Mutations in a minibinder against a putative bacterial transposase

The target was a putative transposase from bacteria.

Target sequence: MDKTLYKKNRHAIFRLKYHLVVVSKFKRDVINEEIAKRLQEIAKEIFEEAWKCEITNIEFKPNYVHIAFETQPQVQLSKLVNNFKTVSSRLIRKEFKEDVKKYYFDKSYFWAPSYCLLSVGNNANVIIDEYVNNLVEE

Starting binder sequence: QPEALVFEGADGNEKIHISRDGFKSVKDLLRLEIKILERIIEENGEHEDFYRRQIELTKKELAKQ

Co-folded model of the target and the binder:
Amino acid sequence: MDKTLYKKNRHAIFRLKYHLVVVSKFKRDVINEEIAKRLQEIAKEIFEEAWKCEITNIEFKPNYVHIAFETQPQVQLSKLVNNFKTVSSRLIRKEFKEDVKKYYFDKSYFWAPSYCLLSVGNNANVIIDEYVNNLVEE
Amino acid sequence: QPEALVFEGADGNEKIHISRDGFKSVKDLLRLEIKILERIIEENGEHEDFYRRQIELTKKELAKQ
Repeated sequence: MDKTLYKKNRHAIFRLKYHLVVVSKFKRDVINEEIAKRLQEIAKEIFEEAWKCEITNIEFKPNYVHIAFETQPQVQLSKLVNNFKTVSSRLIRKEFKEDVKKYYFDKSYFWAPSYCLLSVGNNANVIIDEYVNNLVEE
Repeated sequence: QPEALVFEGADGNEKIHISRDGFKSVKDLLRLEIKILERIIEENGEHEDFYRRQIELTKKELAKQ
């Protein structure tokens, strides 16, 4: 076996495909165009640079983000998700204070505590739709 | 008490993890699972027997809560 070829293909051999959905706190329509652009930059820094995943698609709605990505089996997904949520919440709340304050006032909110993580399958759109629509917080 | 809802699709390639954080109760998570499974049957039609069995098991678990 060619060792060079094996090294070059290591990520391809072990790549797993996932969808992540994270919803804004109380499903507020806080994600405008400029926040979405900044979230895309943050997602690339966290997923691709820090965690060595590959984002294959990212879609923003006013009250949630949907990230399709590939990863290696050794990546601890709950830690990746929590890191993304924590860092993005902090940066967005700092950099877009007035936009966020409009919805959350003085509270340190941005994301709902929940997230939905699913491996790629035939039912992703149905699952995402039901998750977002039925997420209820107090 | 479970920290997340985890279930699989019929073809074994689809695993769903929904964090419990922010939900009031396990009952709400179980109800969400049932809604998802019902919608899958409605939208896709494939493997209906598998998903109906999962709904039945989830309803039994819901009744225990």

Nothing was measured in the laboratory; all structures and outcomes were computed predictions.

1. The binder mutations E14A, in a loop, and S19N, in the second strand, ranked lower than the starting design, which remained the parent. One removed a negative charge and the other replaced a hydroxyl with a larger amide. Neither design could be placed reliably on the target, so contacts could not explain the difference.

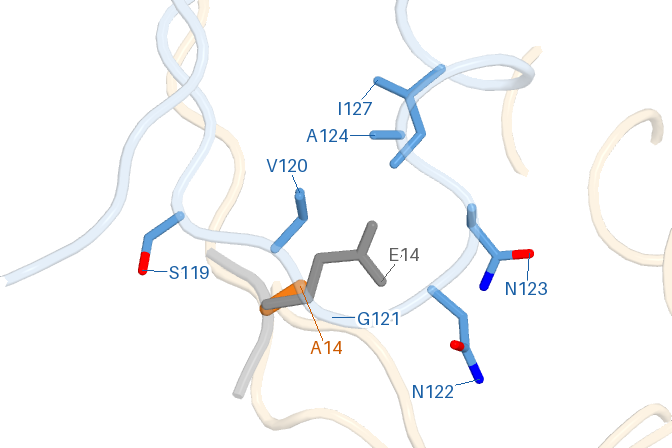
Binder mutation E14A with target residues S119 to A124 and I127, showing the old side chain in gray, the new one in orange and the target in blue. In every panel, a dashed line is a polar contact in that particular model; the text follows the consensus of the predictions, so the two can differ.

2. K15G in the second strand, I36V in the first helix, and K24R and N44Y in loops together lowered the ranking. The binding mode was still uncertain. Glycine and valine can destabilize strands and helices, respectively, but no single mutation could be blamed.

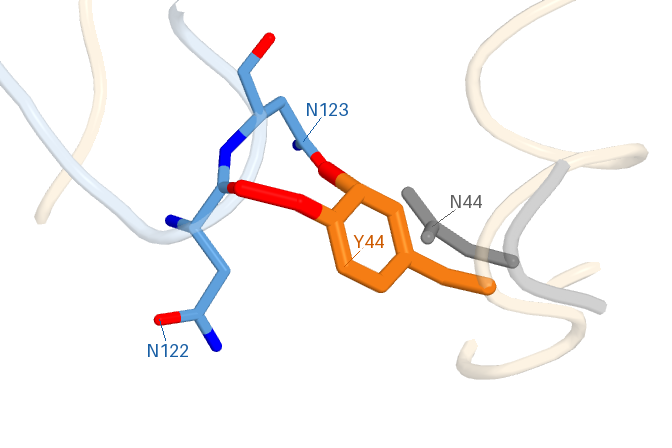
Binder mutation N44Y with target N122 and N123.

3. E14D and K15M left the ranking about level, and the parent was retained. Shortening the loop's acidic side chain and removing the neighbouring positive charge produced no well-defined complex to interpret.

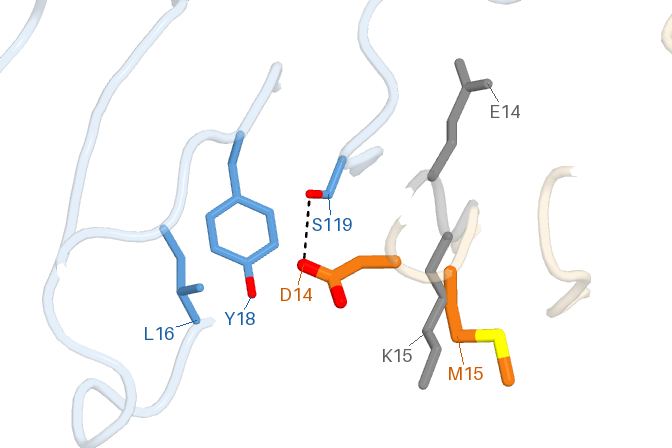
Binder mutations E14D and K15M with target L16, Y18 and S119, the old binder superimposed on the new pose.

4. With H17I in the second strand and E43K in the first helix, the modelled interface improved, and this mutant became the parent. A defined complex now emerged. Binder I17 paired with target L117 through backbone hydrogen bonding and packed against it, while binder K43 lay against V126 on a target helix. Isoleucine favors strands and suits a leucine partner, and lysine's long hydrocarbon stem can cover a valine. Either mutation, or both, could have accounted for the gain.

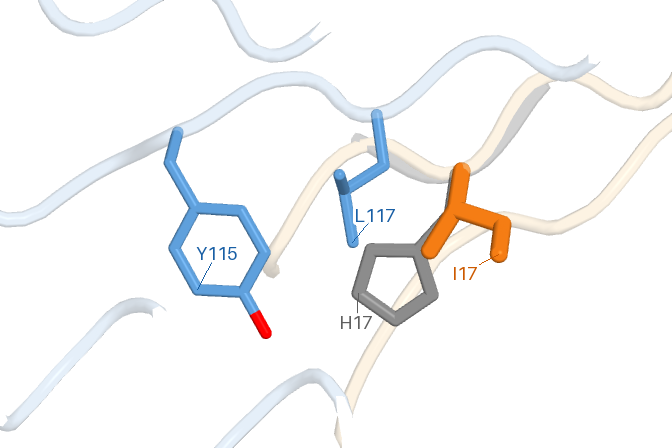
Binder mutation H17I with target Y115 and L117.

5. S19W alone made the modelled interface deteriorate and was discarded. In the parent, this strand serine rested against target Y115, hydrogen-bonded through its backbone to target S114 and Y115, and reached the Y115 backbone with its hydroxyl. The mutant had no reliable placement. Tryptophan probably could not replace that hydroxyl or fit where the two backbones ran so close.

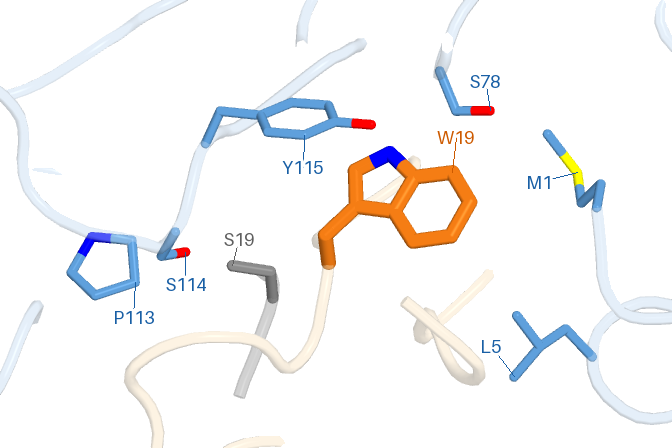
Binder mutation S19W with target residues including P113, S114 and Y115.

6. The mutant carrying I18V and F23I ranked lower and was set aside. Binder I18, in the second strand, had packed against target C116 and Y131, and F23, in the following loop, against target S114 and L135. Both replacements were hydrophobic but smaller, and the binding mode became uncertain. Looser packing was plausible, though it could not be assigned to either site.

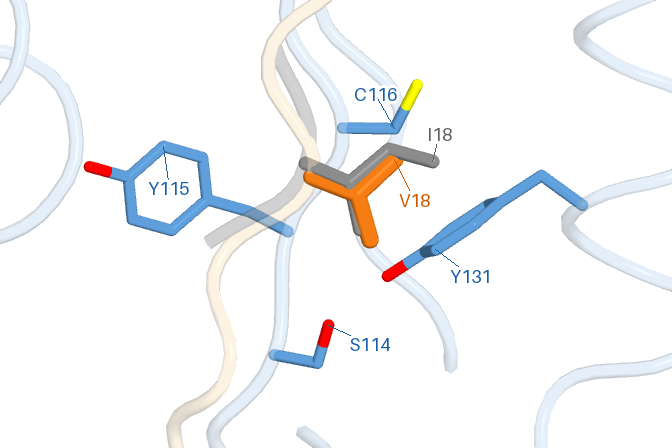
Binder mutation I18V with target S114, Y115, C116 and Y131.

7. E14F, I18G, K24H and N44V caused a large deterioration in the modelled interface, so the parent stood. Binder E14 and N44 had both hydrogen-bonded to target N123, I18 had covered target C116 and Y131, and K24 had touched target E138. No clear complex remained. The likely costs were the loss of polar partners for N123 and of the entire hydrophobic side chain at position 18.

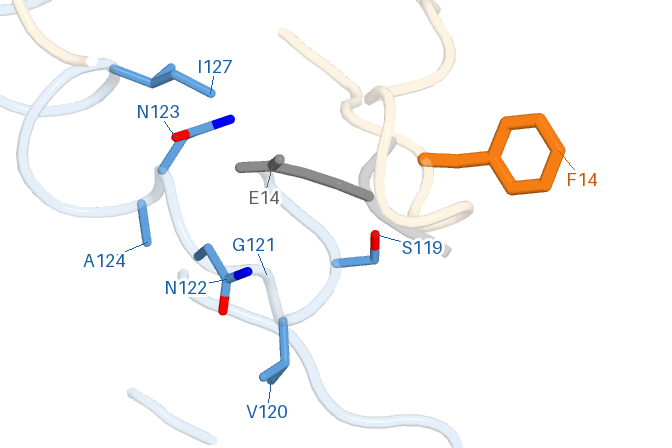
Binder mutation E14F with target S119 to A124 and I127.

8. Combining K15L, K24R, L29Y and L57A gave a mutant that ranked far lower and was dropped. Its position on the target was unresolved. In the parent, K15 had hydrogen-bonded to target S119 through its backbone, which leucine could in principle also do, and K24 had met target E138. Binder L29 and L57, in the first and second helices, had made no persistent target contact, so damage to the binder's own fold was one possible cause.

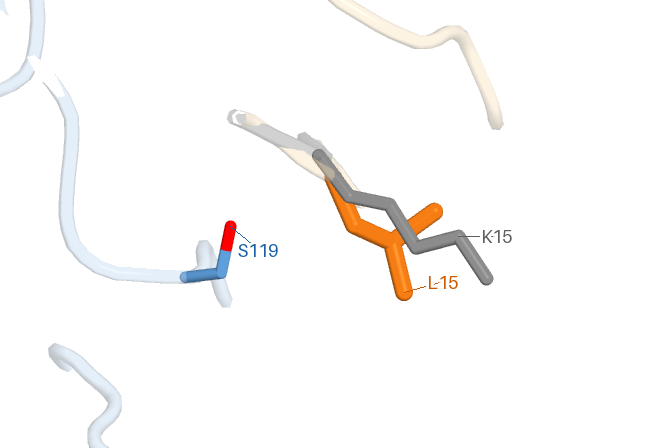
Binder mutation K15L with target S119.

9. F23I together with L32I, in the first helix, ranked higher and gave the next parent. Binder I23 kept the contacts with target S114 and L135, while I32 stayed on target N134 but left Y131. Binder G22 gained backbone pairing with target E138, E14 bonded to the target N122 backbone, and S19 packed against target S114. Some contacts disappeared, including the hydrogen bond from binder K35 to target N134. A small resettling of the binder may have been responsible. Because F23I was tolerated here, I18V became the likelier cause of the decline in mutant 6.

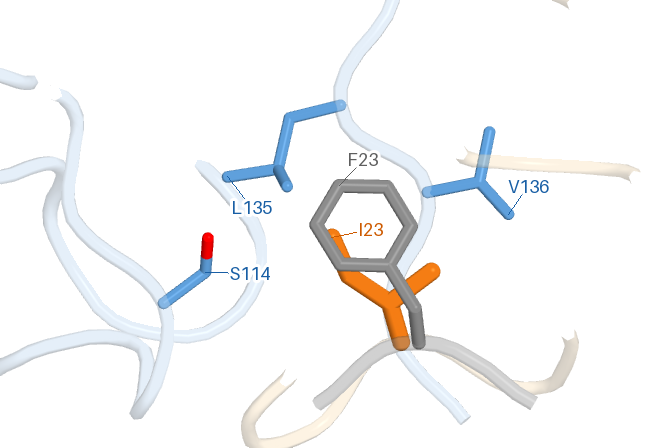
Binder mutation F23I with target S114, L135 and V136.

10. After K35L in the first helix, the modelled interface deteriorated, and lysine was retained. Leucine still packed against target N134, but the recently gained contacts of binder E14 with target N122 and binder S19 with target S114 were lost. Lysine may have better suited the polar asparagine, although the local contacts did not explain the result.

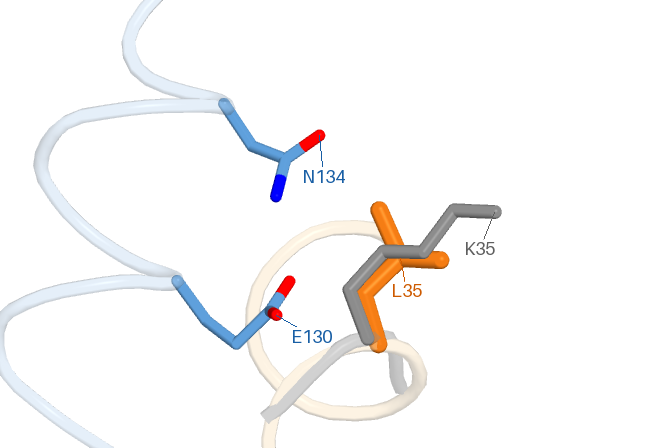
Binder mutation K35L with target E130 and N134.

11. N13Q, E14Q, I17V and I23Q ranked far below the parent and were not kept. Binder N13, in a loop, had only grazed target S119 and V120, whereas E14 had hydrogen-bonded to target N122 and N123. The two isoleucines had supplied hydrophobic packing, I17 on target L117 and I23 on target L135. Trimming one and making the other polar may have contributed to the loss of a defined complex, as may neutralizing E14.

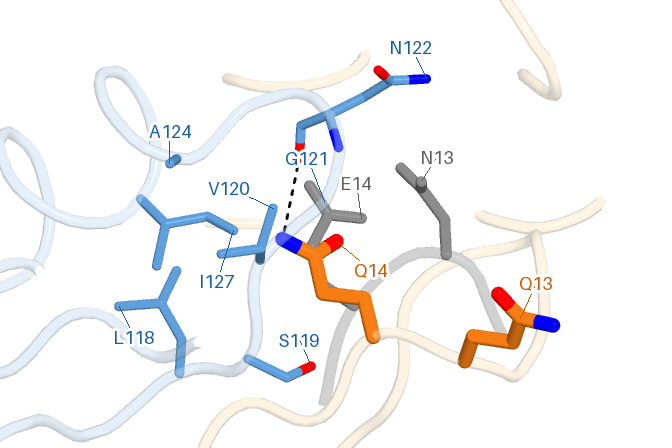
Binder mutations E14Q and N13Q with target L118 to N122, A124 and I127.

12. With N13P, E14D, K15L and S19Q, the modelled interface deteriorated sharply, leaving the parent in place. The mutations lay at both ends of the paired segment, where binder K15 had bonded to target S119 and binder S19 to target Y115. No dependable binding mode survived. Proline's rigidity, aspartate's shorter reach toward target N123 and glutamine's bulk were all possible causes.

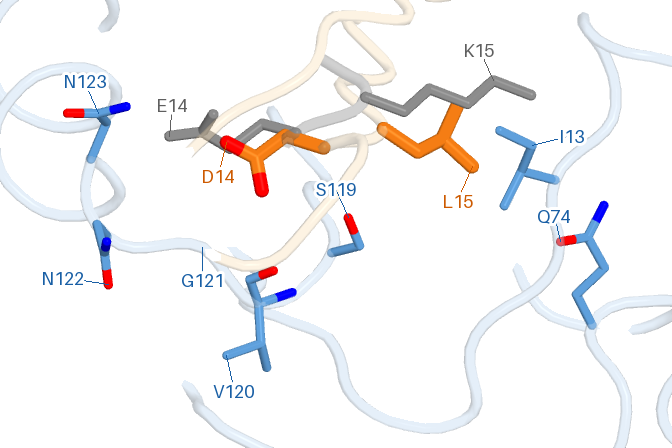
Binder mutations E14D and K15L with target residues including S119 to N123.

13. I23N on its own ranked far lower and was rejected. Isoleucine had packed against target S114 and L135, and with asparagine the binder could no longer be placed with confidence. Since the two side chains are broadly similar in size, and phenylalanine had also served, the site appeared to need a hydrophobic residue.

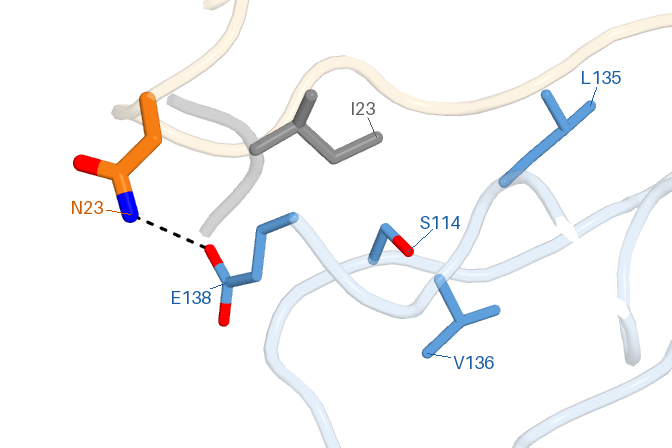
Binder mutation I23N with target S114, L135, V136 and E138.

14. N13M, S19K, I23R and R39E greatly lowered the ranking, and the parent was unchanged. Binder R39, in the first helix, had lain against target V126 and E130 and formed a salt bridge with E130, which a glutamate would be expected to repel. The mutant also put long, charged side chains at positions that had faced target Y115 and L135. Any of these could have explained its poorly defined complex.

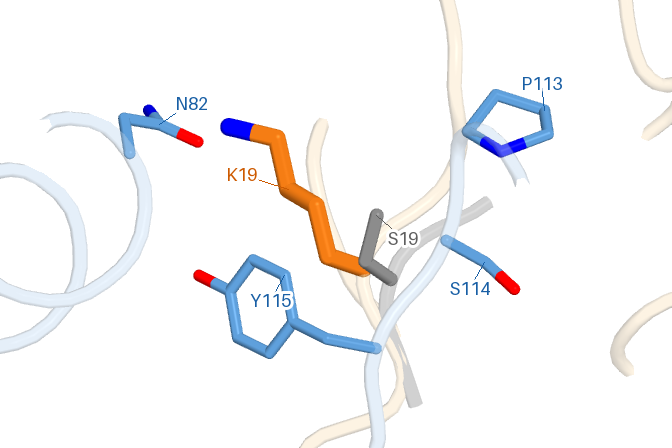
Binder mutation S19K with target N82, P113, S114 and Y115.

15. The pair I23E and I36L made the modelled interface deteriorate greatly and was discarded. Binder I36 had packed against target I127 and E130, and the mutant had no settled orientation. A charge facing target L135 was the stronger suspect, given mutant 13, but the altered branching at position 36 could not be cleared.

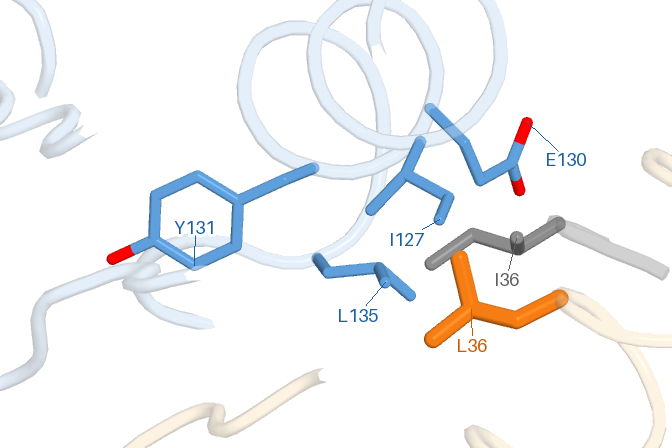
Binder mutation I36L with target I127, E130, Y131 and L135.

16. I16V alone, in the second strand, improved the modelled interface and was carried forward. Valine preserved the packing against target I127, while binder N13 and E14 gained hydrogen bonds to the backbones of target N122 and A124, respectively. The smaller side chain, still branched and suited to a strand, perhaps let the preceding loop settle closer.

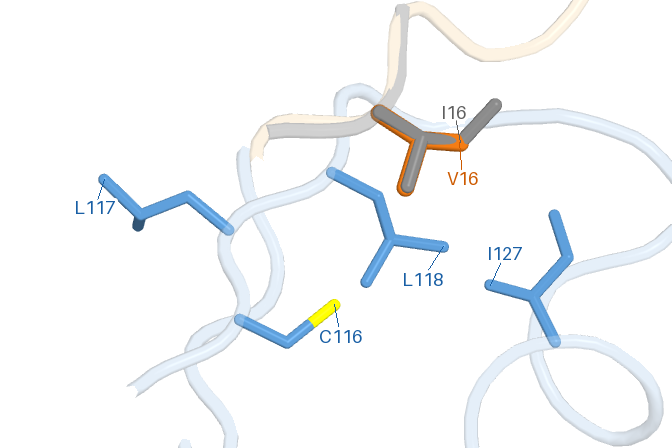
Binder mutation I16V with target C116, L117, L118 and I127.

17. The loop mutations A10P, D11N, G12P and K24R ranked higher than the parent and were kept. Binder positions 10 to 12 made no lasting target contact before or after, and R24 only brushed target E138, against which lysine had packed. The backbone of binder N13 now bonded to target S119, and E14 moved its packing from target G121 to V120 while bonding to the G121 backbone. Both gave up bonds to target N122. The prolines may have stiffened the loop in a useful shape, but their effect was not isolated.

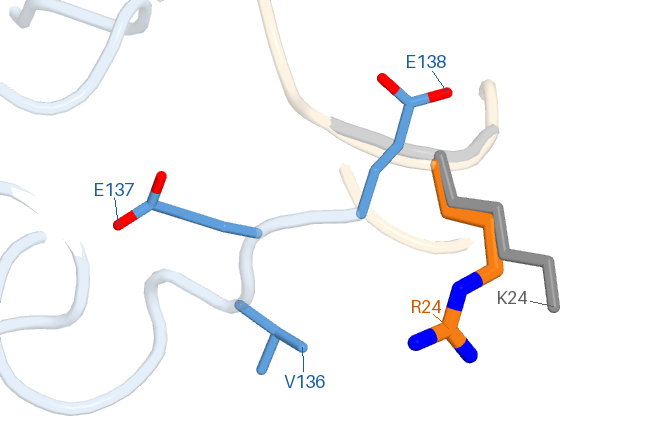
Binder mutation K24R with target V136, E137 and E138.

Mutant 17 was the best design overall, ranking far above the start with a confidently predicted interface. It carried A10P, D11N, G12P, I16V, H17I, F23I, K24R, L32I and E43K.

Final binder sequence: QPEALVFEGPNPNEKVIISRDGIRSVKDLLRIEIKILERIIEKNGEHEDFYRRQIELTKKELAKQ

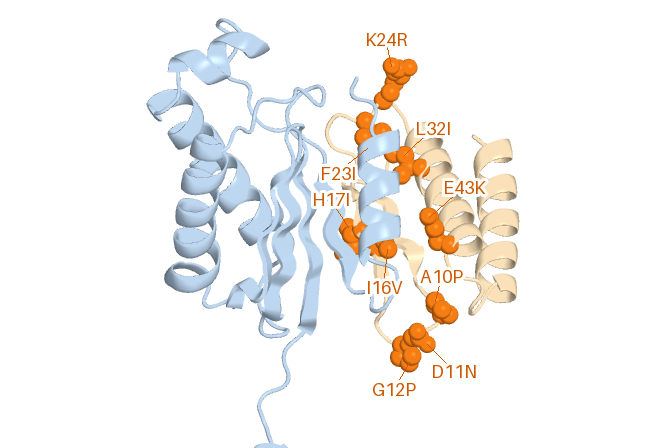
The final complex, with the target in pale blue, the binder in pale orange and side chains that differ from the start as orange spheres.

The predictions favored a binder strand that paired with the target's strand, joining the backbones of binder K15, I17 and S19 to target S119, L117 and Y115. Branched hydrophobic side chains suited its middle: V16 against target L118 and I127, I17 against target L117, and I18 against target C116 and Y131. Single mutations supported valine over isoleucine at position 16, a small serine over tryptophan at 19, and a hydrophobic residue at 23, facing target L135.

The binder's first helix covered the target helix, with I32 and K35 on target N134, I36 and I40 on target I127, K43 on target V126, and a positive R39 opposite target E130. Polar binder residues met the target's loop, E14 at G121 and both N44 and Y51 at N123.

The predictions disfavored a polar residue at binder position 23, bulk at 19 and leucine at 35. Charging position 23, shrinking I18, replacing E14 and reversing the charge of R39 also looked unfavorable, although that evidence came only from combined mutations.